Variants of a minibinder for 6-carboxy-5,6,7,8-tetrahydropterin synthase

Our target is 6-carboxy-5,6,7,8-tetrahydropterin synthase: MVYVTRKEHFSAAHRLYNPEWSDEKNQEVFGKCNNPAGHGHNYYVEVTVVGEPDPETGYVVDLKLLKRVIHDEVLSKVDHKNLNEDVSFLRGKIPTAENIAVGIWEQLIGKIPSGSLHSVKLYETEKNIVEYRG

We start from this minibinder: DEALMRRNLRLLRKFMKKAREYYKRTKDEEMRFQFLDADEFIKYYGYDGLTKSQLSFALGVAYTLYEYIQAQ

Structure prediction before any mutation:
């Protein structure tokens, strides 16, 4: 099996809060991430596809087609957005890196042109990384 | 409401002005891309042309820049 990764980025803002909690509990749990103005990140997302190279092309997946799928199914919906308000696939979820990664997976599953979706790895910062494998 | 929008626009202008001054004055590369991206996004629509959603995005980025810069 060969693993093929496409890396993309998007800029988004979010605020972390649980609507079932008091303001005081939200501030205690989320700290600076609870700031009412929100805060922004430059996210990087790595989409990994697994499969065998096609005997005729040598590709597991055509990276140009994978780029287009990621753009149409993910980036167009999240880039330059407030993740709390403007992203339907995150509706009702606290937009943590974990929930964003799972949401991205759900947008991509069944849409990969060839091979199989193996993982979504989301960099909220260089040091804050989440990986979801379905 | 309009009062909240006006307050948030005032904050956005303040934070982006501070960020612009900082990146003109320094060679700091940390978060410079985020500043340039937000600055171009706002320039494209104009401050008064931002929707509520676009303002919410831009303010979140600008606040993050402001906190970073204040810590320097």
């Amino acid at each position: 099996m060969v693993y093929v990764t496409r890396k993309e980025h998007f800029s988004a803002a979010h605020r972390l809060y649980n609507p079932e909690w008091s303001d005081e509990k939200n501030q205690e749990v989320f700290g600076k991430c609870n700031n009412p103005a929100g805060h922004g990140h430059n996210y990087y997302v790595e989409v990994t596809v697994v499969g065998e190279p096609d005997p005729e092309t040598g590709y597991v997946v055509d990276l140009k087609l994978l780029k287009r799928v990621i753009h149409d199914e993910v980036l167009s919906k999240v880039d330059h957005k407030n993740l709390n308000e403007d992203v339907s696939f995150l509706r009702g979820k606290i937009p943590t890196a974990e929930n964003i990664a799972v949401g991205i997976w759900e947008q991509l599953i069944g849409k990969i042109p060839s091979g199989s979706l193996h993982s979504v790895k989301l960099y909220e910062t260089e040091k804050n990384i989440v990986e979801y494998r379905g | 409401d309009e009062a909240l929008m006006r307050r948030n626009l005032r904050l956005l202008r303040k934070f982006m002005k501070k960020a612009r001054e900082y990146y003109k004055r320094t060679k700091d590369e940390e978060m410079r891309f985020q500043f340039l991206d937000a600055d171009e996004f706002i320039k494209y629509y104009g401050y008064d042309g931002l929707t509520k959603s676009q303002l919410s995005f831009a303010l979140g980025v600008a606040y993050t820049l402001y906190e970073y810069i204040q810590a320097q």

Every structure and outcome here reflects a computed view of the interface, not a laboratory measurement.

1. We begin with G60S, in the binder's third helix. Honestly, the prediction looks like a wash. Gly60 makes a backbone hydrogen bond with the target's Gly40, whereas serine bonds to the backbone of target Ala37 and rests against Gly38. Elsewhere, binder Gln34 and Asp37 gain hydrogen bonds while Ser56 and Leu59 lose packing, so the changes may cancel. The starting design remains the template, the best design so far, on which each trial builds.

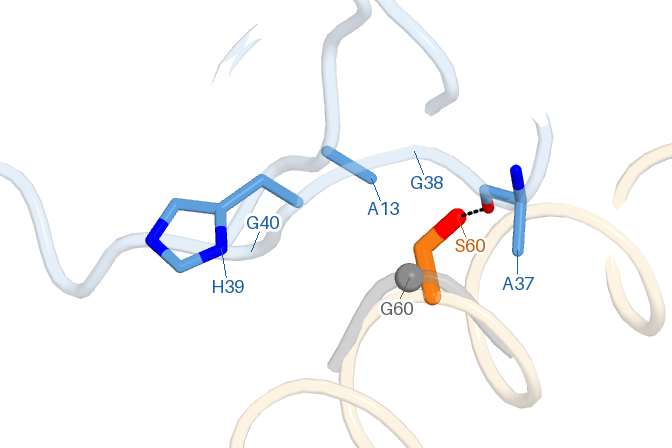
G60S, with the old residue in gray, the new one in orange and target residues, including Ala37, Gly38 and Gly40, in blue. Only one of the repeated predictions is pictured each time, with dashes for its possible hydrogen bonds; the discussion ignores those that don't recur across predictions.

2. Next comes D37I, in the second helix, and the result is a far looser predicted binder than the template. Binder Asp37 touches the target's His80 and hydrogen-bonds to it. With isoleucine, the binder cannot be placed reliably, plausibly because a hydrocarbon side chain cannot supply that bond.

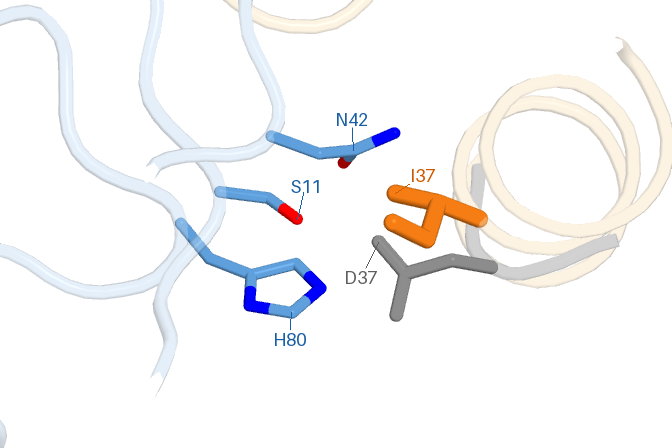
D37I beside target Ser11, Asn42 and His80.

3. In this trial, V61S makes the binder far less sticky in the prediction. Val61, on the third helix, only grazes target Ser11 and Gly40, yet the serine variant finds no dependable binding position. The contacts do not explain this; perhaps valine supports the binder's own fold.

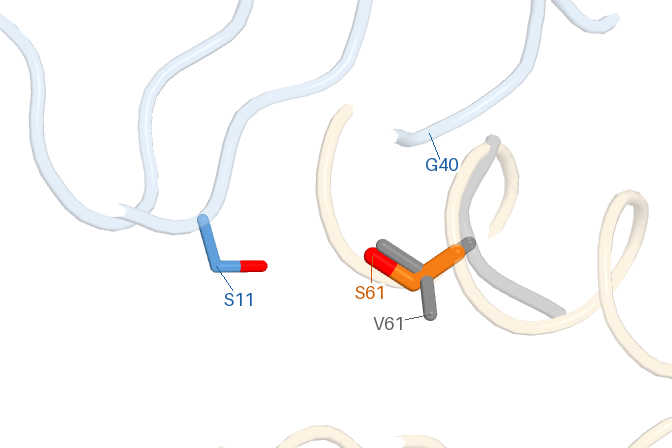
The V61S variant laid onto the template's pose, near target Ser11 and Gly40.

4. The F41Y mutant looks like a predicted improvement. Either ring, on the second helix, lies against target His80, and the added hydroxyl shows no bond to the target. The benefit may be indirect: binder Phe33 now reaches target His9, while binder Gln34 and Gly60 gain hydrogen bonds to the target backbone at Gly40 and Ala37, respectively. We carry Tyr41 forward.

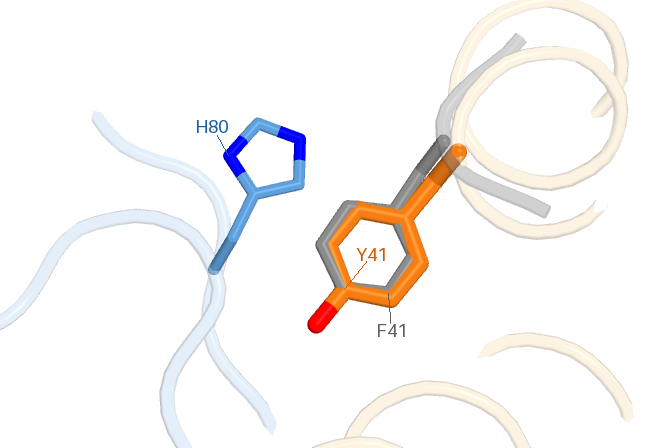
F41Y next to target His80.

5. Now it is D37G that we evaluate, and modelled binding is much weaker than the template's. Glycine removes the side chain that bonds to target His80, and no convincing complex emerges. Its flexibility may also loosen the second helix.

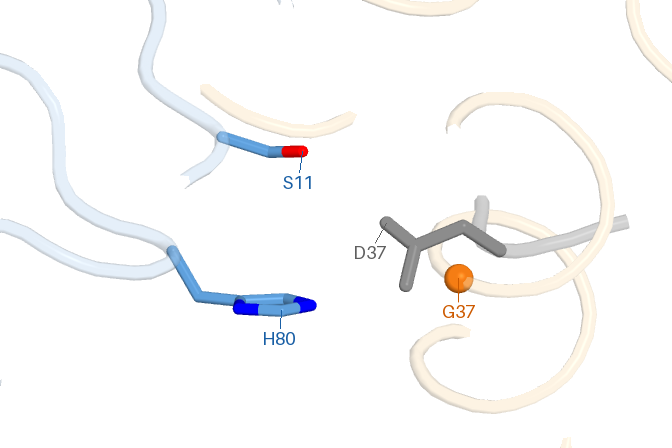
D37G with target Ser11 and His80.

6. Here S56H, on the third helix, lowers predicted affinity. Ser56 hydrogen-bonds to target Asn82. Histidine still touches Asn82 but bonds to target Glu85 instead, and binder Tyr63 loses a contact with target His39. The larger side chain may nudge the helix out of place, at a cost its new bond does not repay.

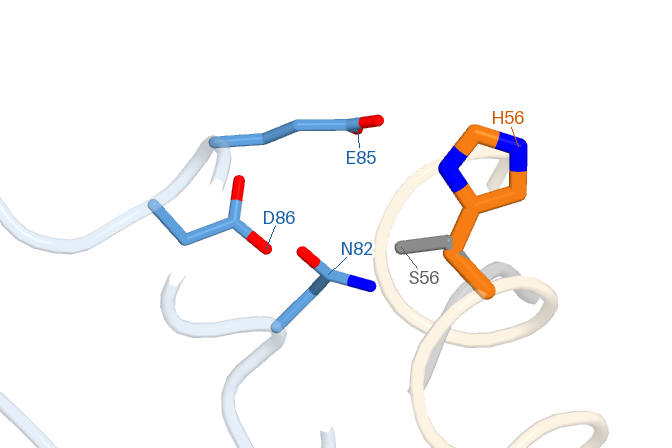
S56H among target Asn82, Glu85 and Asp86.

7. The E67P mutant looks like a large step backward in the prediction. In the template, Glu67 leans on target His39 and hydrogen-bonds to it; with proline, the binder's placement becomes uncertain. Proline cannot make that bond and, lacking a backbone amide hydrogen, probably disturbs the third helix too.

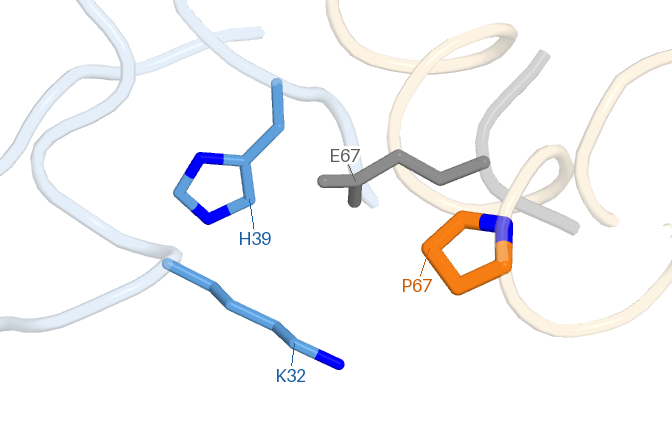
E67P near target Lys32 and His39.

8. We turn to G60T, which is expected to bind far more loosely than the template. Binder Gly60 lies close enough to bond backbone to backbone with target Ala37 and Gly40. Threonine yields no trustworthy arrangement, suggesting that a space which tolerates serine cannot take a branched side chain.

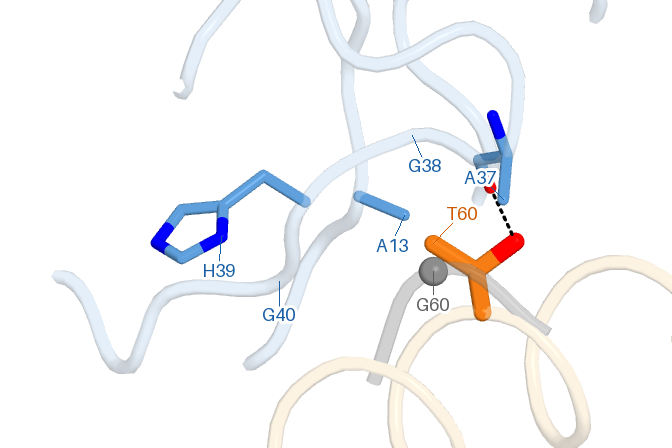
G60T facing target Ala13 and Ala37 through Gly40.

9. In this trial, F57Y renders the modelled binder stickier. Phe57, on the third helix, nestles among target Ser11, Ala12, His80 and Lys81. Tyrosine keeps all of that, adds contact with target Ala13 and hydrogen-bonds to Ser11. It appears to offer a useful polar tip without sacrificing the ring's fit. Tyr57 joins Tyr41 in the template.

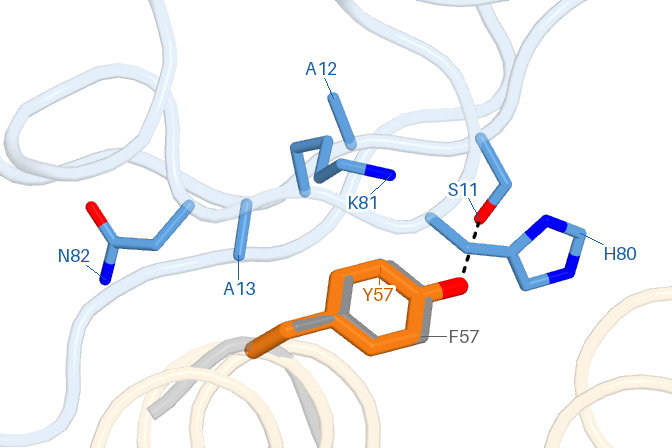
F57Y among target Ser11, Ala12, Ala13, His80 and Lys81.

10. Honestly, the E67N mutant looks like a major predicted setback. Glutamate bonds to target His39, but the shorter, neutral asparagine holds no lasting contact with the target. The backbone bond from binder Gly60 to target Ala37 also disappears. Reach, charge or both seem to matter here.

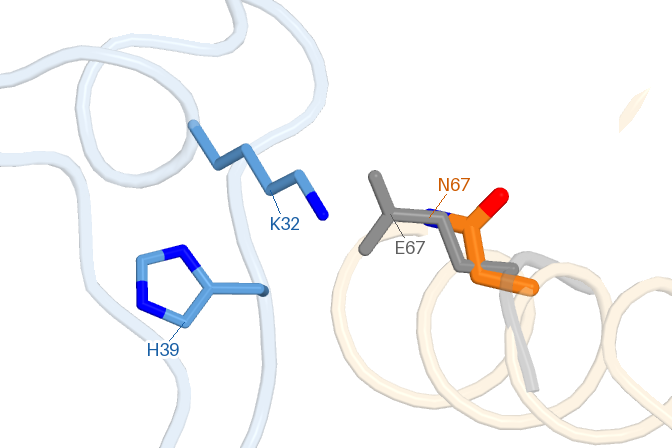
E67N near target Lys32 and His39.

11. The next mutation is D37A, and computed binding falls far below the template's. Alanine merely brushes target Ser11 and His80, without aspartate's bond to His80. Binder Gly60 also loses its bond to target Ala37, and binder Glu67 its bond to target His39. Alanine suits helices well, so the missing carboxylate is the likeliest cause, as with isoleucine and glycine.

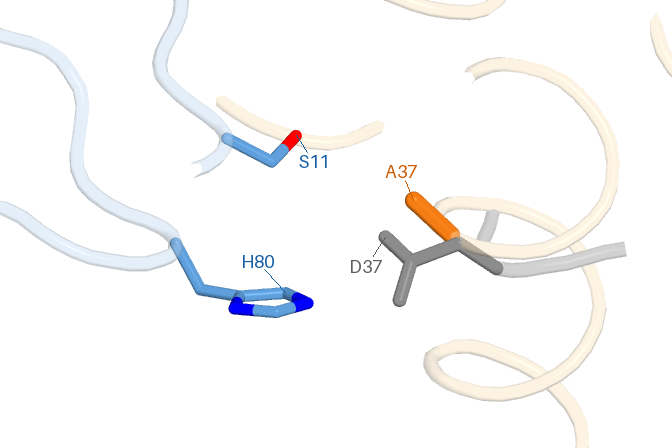
D37A with target Ser11 and His80.

12. Here Y57N sharply reduces predicted affinity. Tyr57 spans target Ser11 to Ala13 as well as His80 and Lys81, whereas the asparagine variant has no clear way of docking. A small amide can form hydrogen bonds, but presumably cannot replace the ring's broad surface.

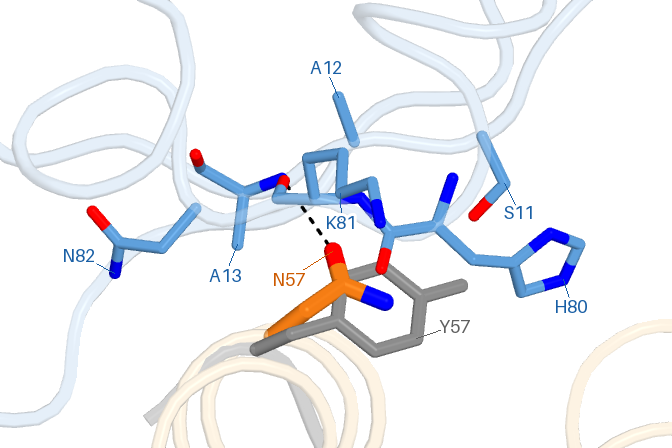
Y57N among target Ser11, Ala12, Ala13, His80 and Lys81.

13. The G60Y mutant is predicted to be a long step backward. Glycine's close backbone bonding with target Ala37 and Gly40 gives way to a complex that cannot be modelled with confidence. A bulky ring probably holds the helix away from the target.

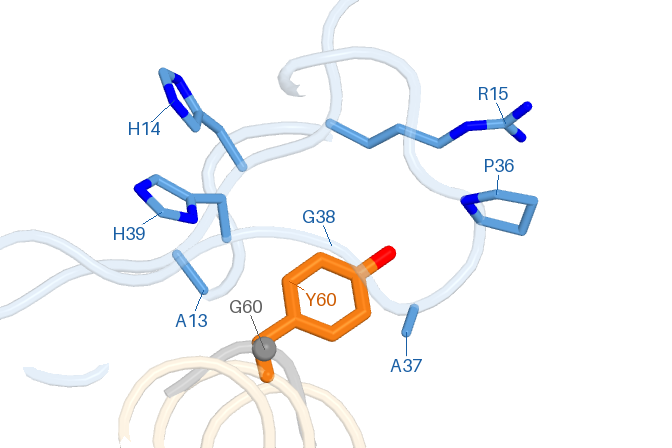
G60Y with target Ala13 through Arg15 and Pro36 through His39.

14. Now we evaluate Y57R, and expect a much looser binder than the template. Tyrosine bonds to target Ser11 and fits against His80 and Lys81, but arginine leaves the binding geometry unresolved. Length seems no substitute for an aromatic ring, and a positive charge may be unwelcome near Lys81.

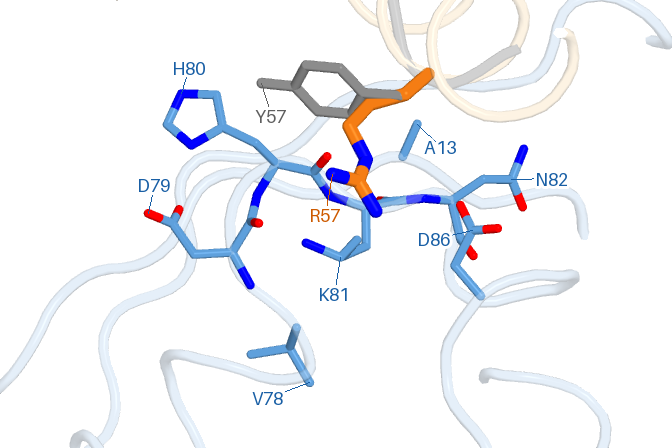
The Y57R variant laid onto the template's pose, near target Ala13, His80, Lys81 and Asp86.

15. In this trial, Y63Q, on the third helix, makes the binder less sticky in the prediction. Tyrosine and glutamine both rest against target Asn35 and Ala37, so the contact partners do not explain the drop. A flexible glutamine may simply pack less well while gaining no bond in return.

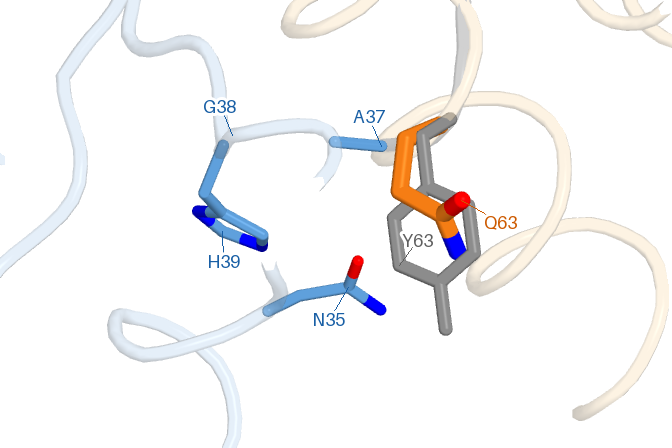
Y63Q beside target Asn35, Ala37, Gly38 and His39.

16. The Y57E mutant looks far worse in the prediction. Glutamate keeps much of tyrosine's packing and bonds to target His80 as well as Ser11, while binder Gln34 and Thr64 gain contacts. But binder Leu59 and Gly60 lose their links to target Ala37, and binder Glu67 loses its bond to target His39. Partly burying a charge in the ring's place likely costs more than the new bond returns.

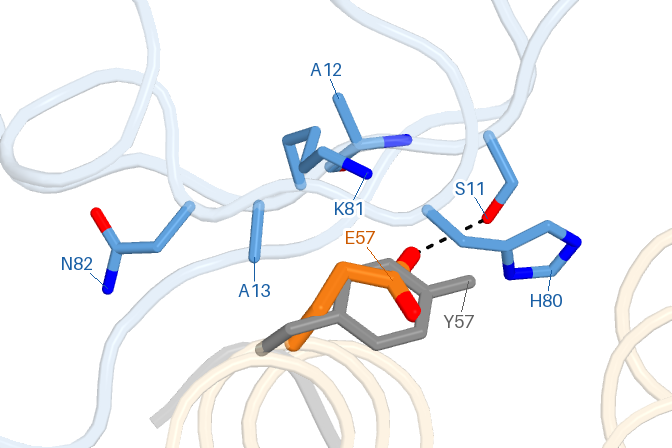
Y57E among target Ser11, Ala12, Ala13, His80 and Lys81.

17. It is T64S that we consider next, and it is predicted to bind about as tightly as the template. Either hydroxyl, from the third helix, bonds to the backbone of target Gly40, and serine also sits against that residue. Threonine's methyl group appears dispensable, but with no clear gain the template keeps Thr64.

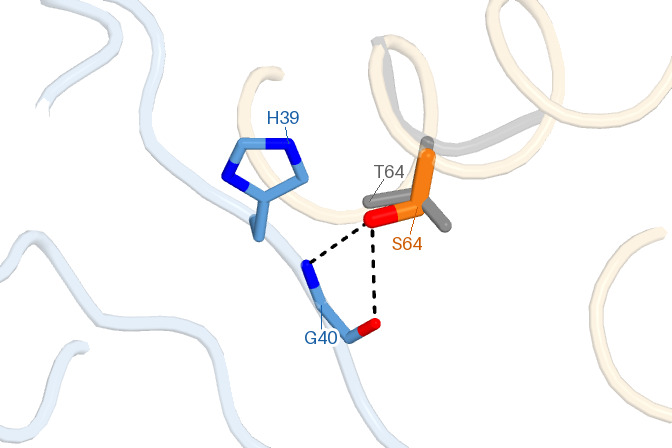
T64S next to target His39 and Gly40.

18. Here Y63N raises predicted affinity. Asparagine gives up tyrosine's packing against target Asn35, keeps contact with Ala37 and hydrogen-bonds to the backbone of target Gly38. Binder Glu67 also gains a bond to target Asn35 and settles against His39. Since glutamine carries the same amide and fares worse, the shorter side chain probably positions that group better. Asn63 enters the template.

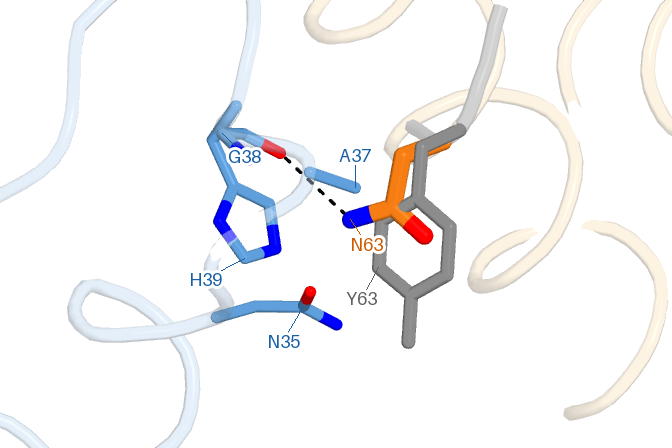
Y63N beside target Asn35, Ala37, Gly38 and His39.

The best design of the series combines F41Y, F57Y and Y63N. Its interface is confidently predicted, and it ranks far above the start: DEALMRRNLRLLRKFMKKAREYYKRTKDEEMRFQFLDADEYIKYYGYDGLTKSQLSYALGVANTLYEYIQAQ

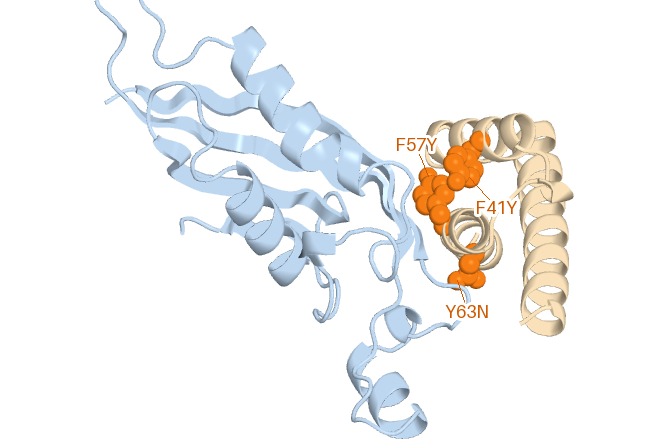
The whole final complex, with the target in pale blue, the binder in pale orange and the side chains changed by F41Y, F57Y and Y63N as orange spheres.

So what does this target want? On the binder's third helix, the predictions favor an aromatic ring at 57, preferably tyrosine, which covers the patch around target His80 and bonds to Ser11. They favor a very small residue at 60, glycine or serine, where the backbones meet. Around these come polar side chains of suitable length: Ser56 for target Asn82, Asn63 for target Gly38, threonine or serine at 64 for target Gly40, and Glu67 for target Asn35 and His39. On the second helix, they favor Asp37 and Tyr41, both facing target His80.

The predictions disfavor removing the binder's carboxylates at 37 and 67, losing the ring at 57, or adding branching or bulk at 60. They also count against histidine at 56, glutamine at 63 and serine at 61, even though Val61 hardly meets the target. A new hydrogen bond seems to help when the surrounding fit survives it.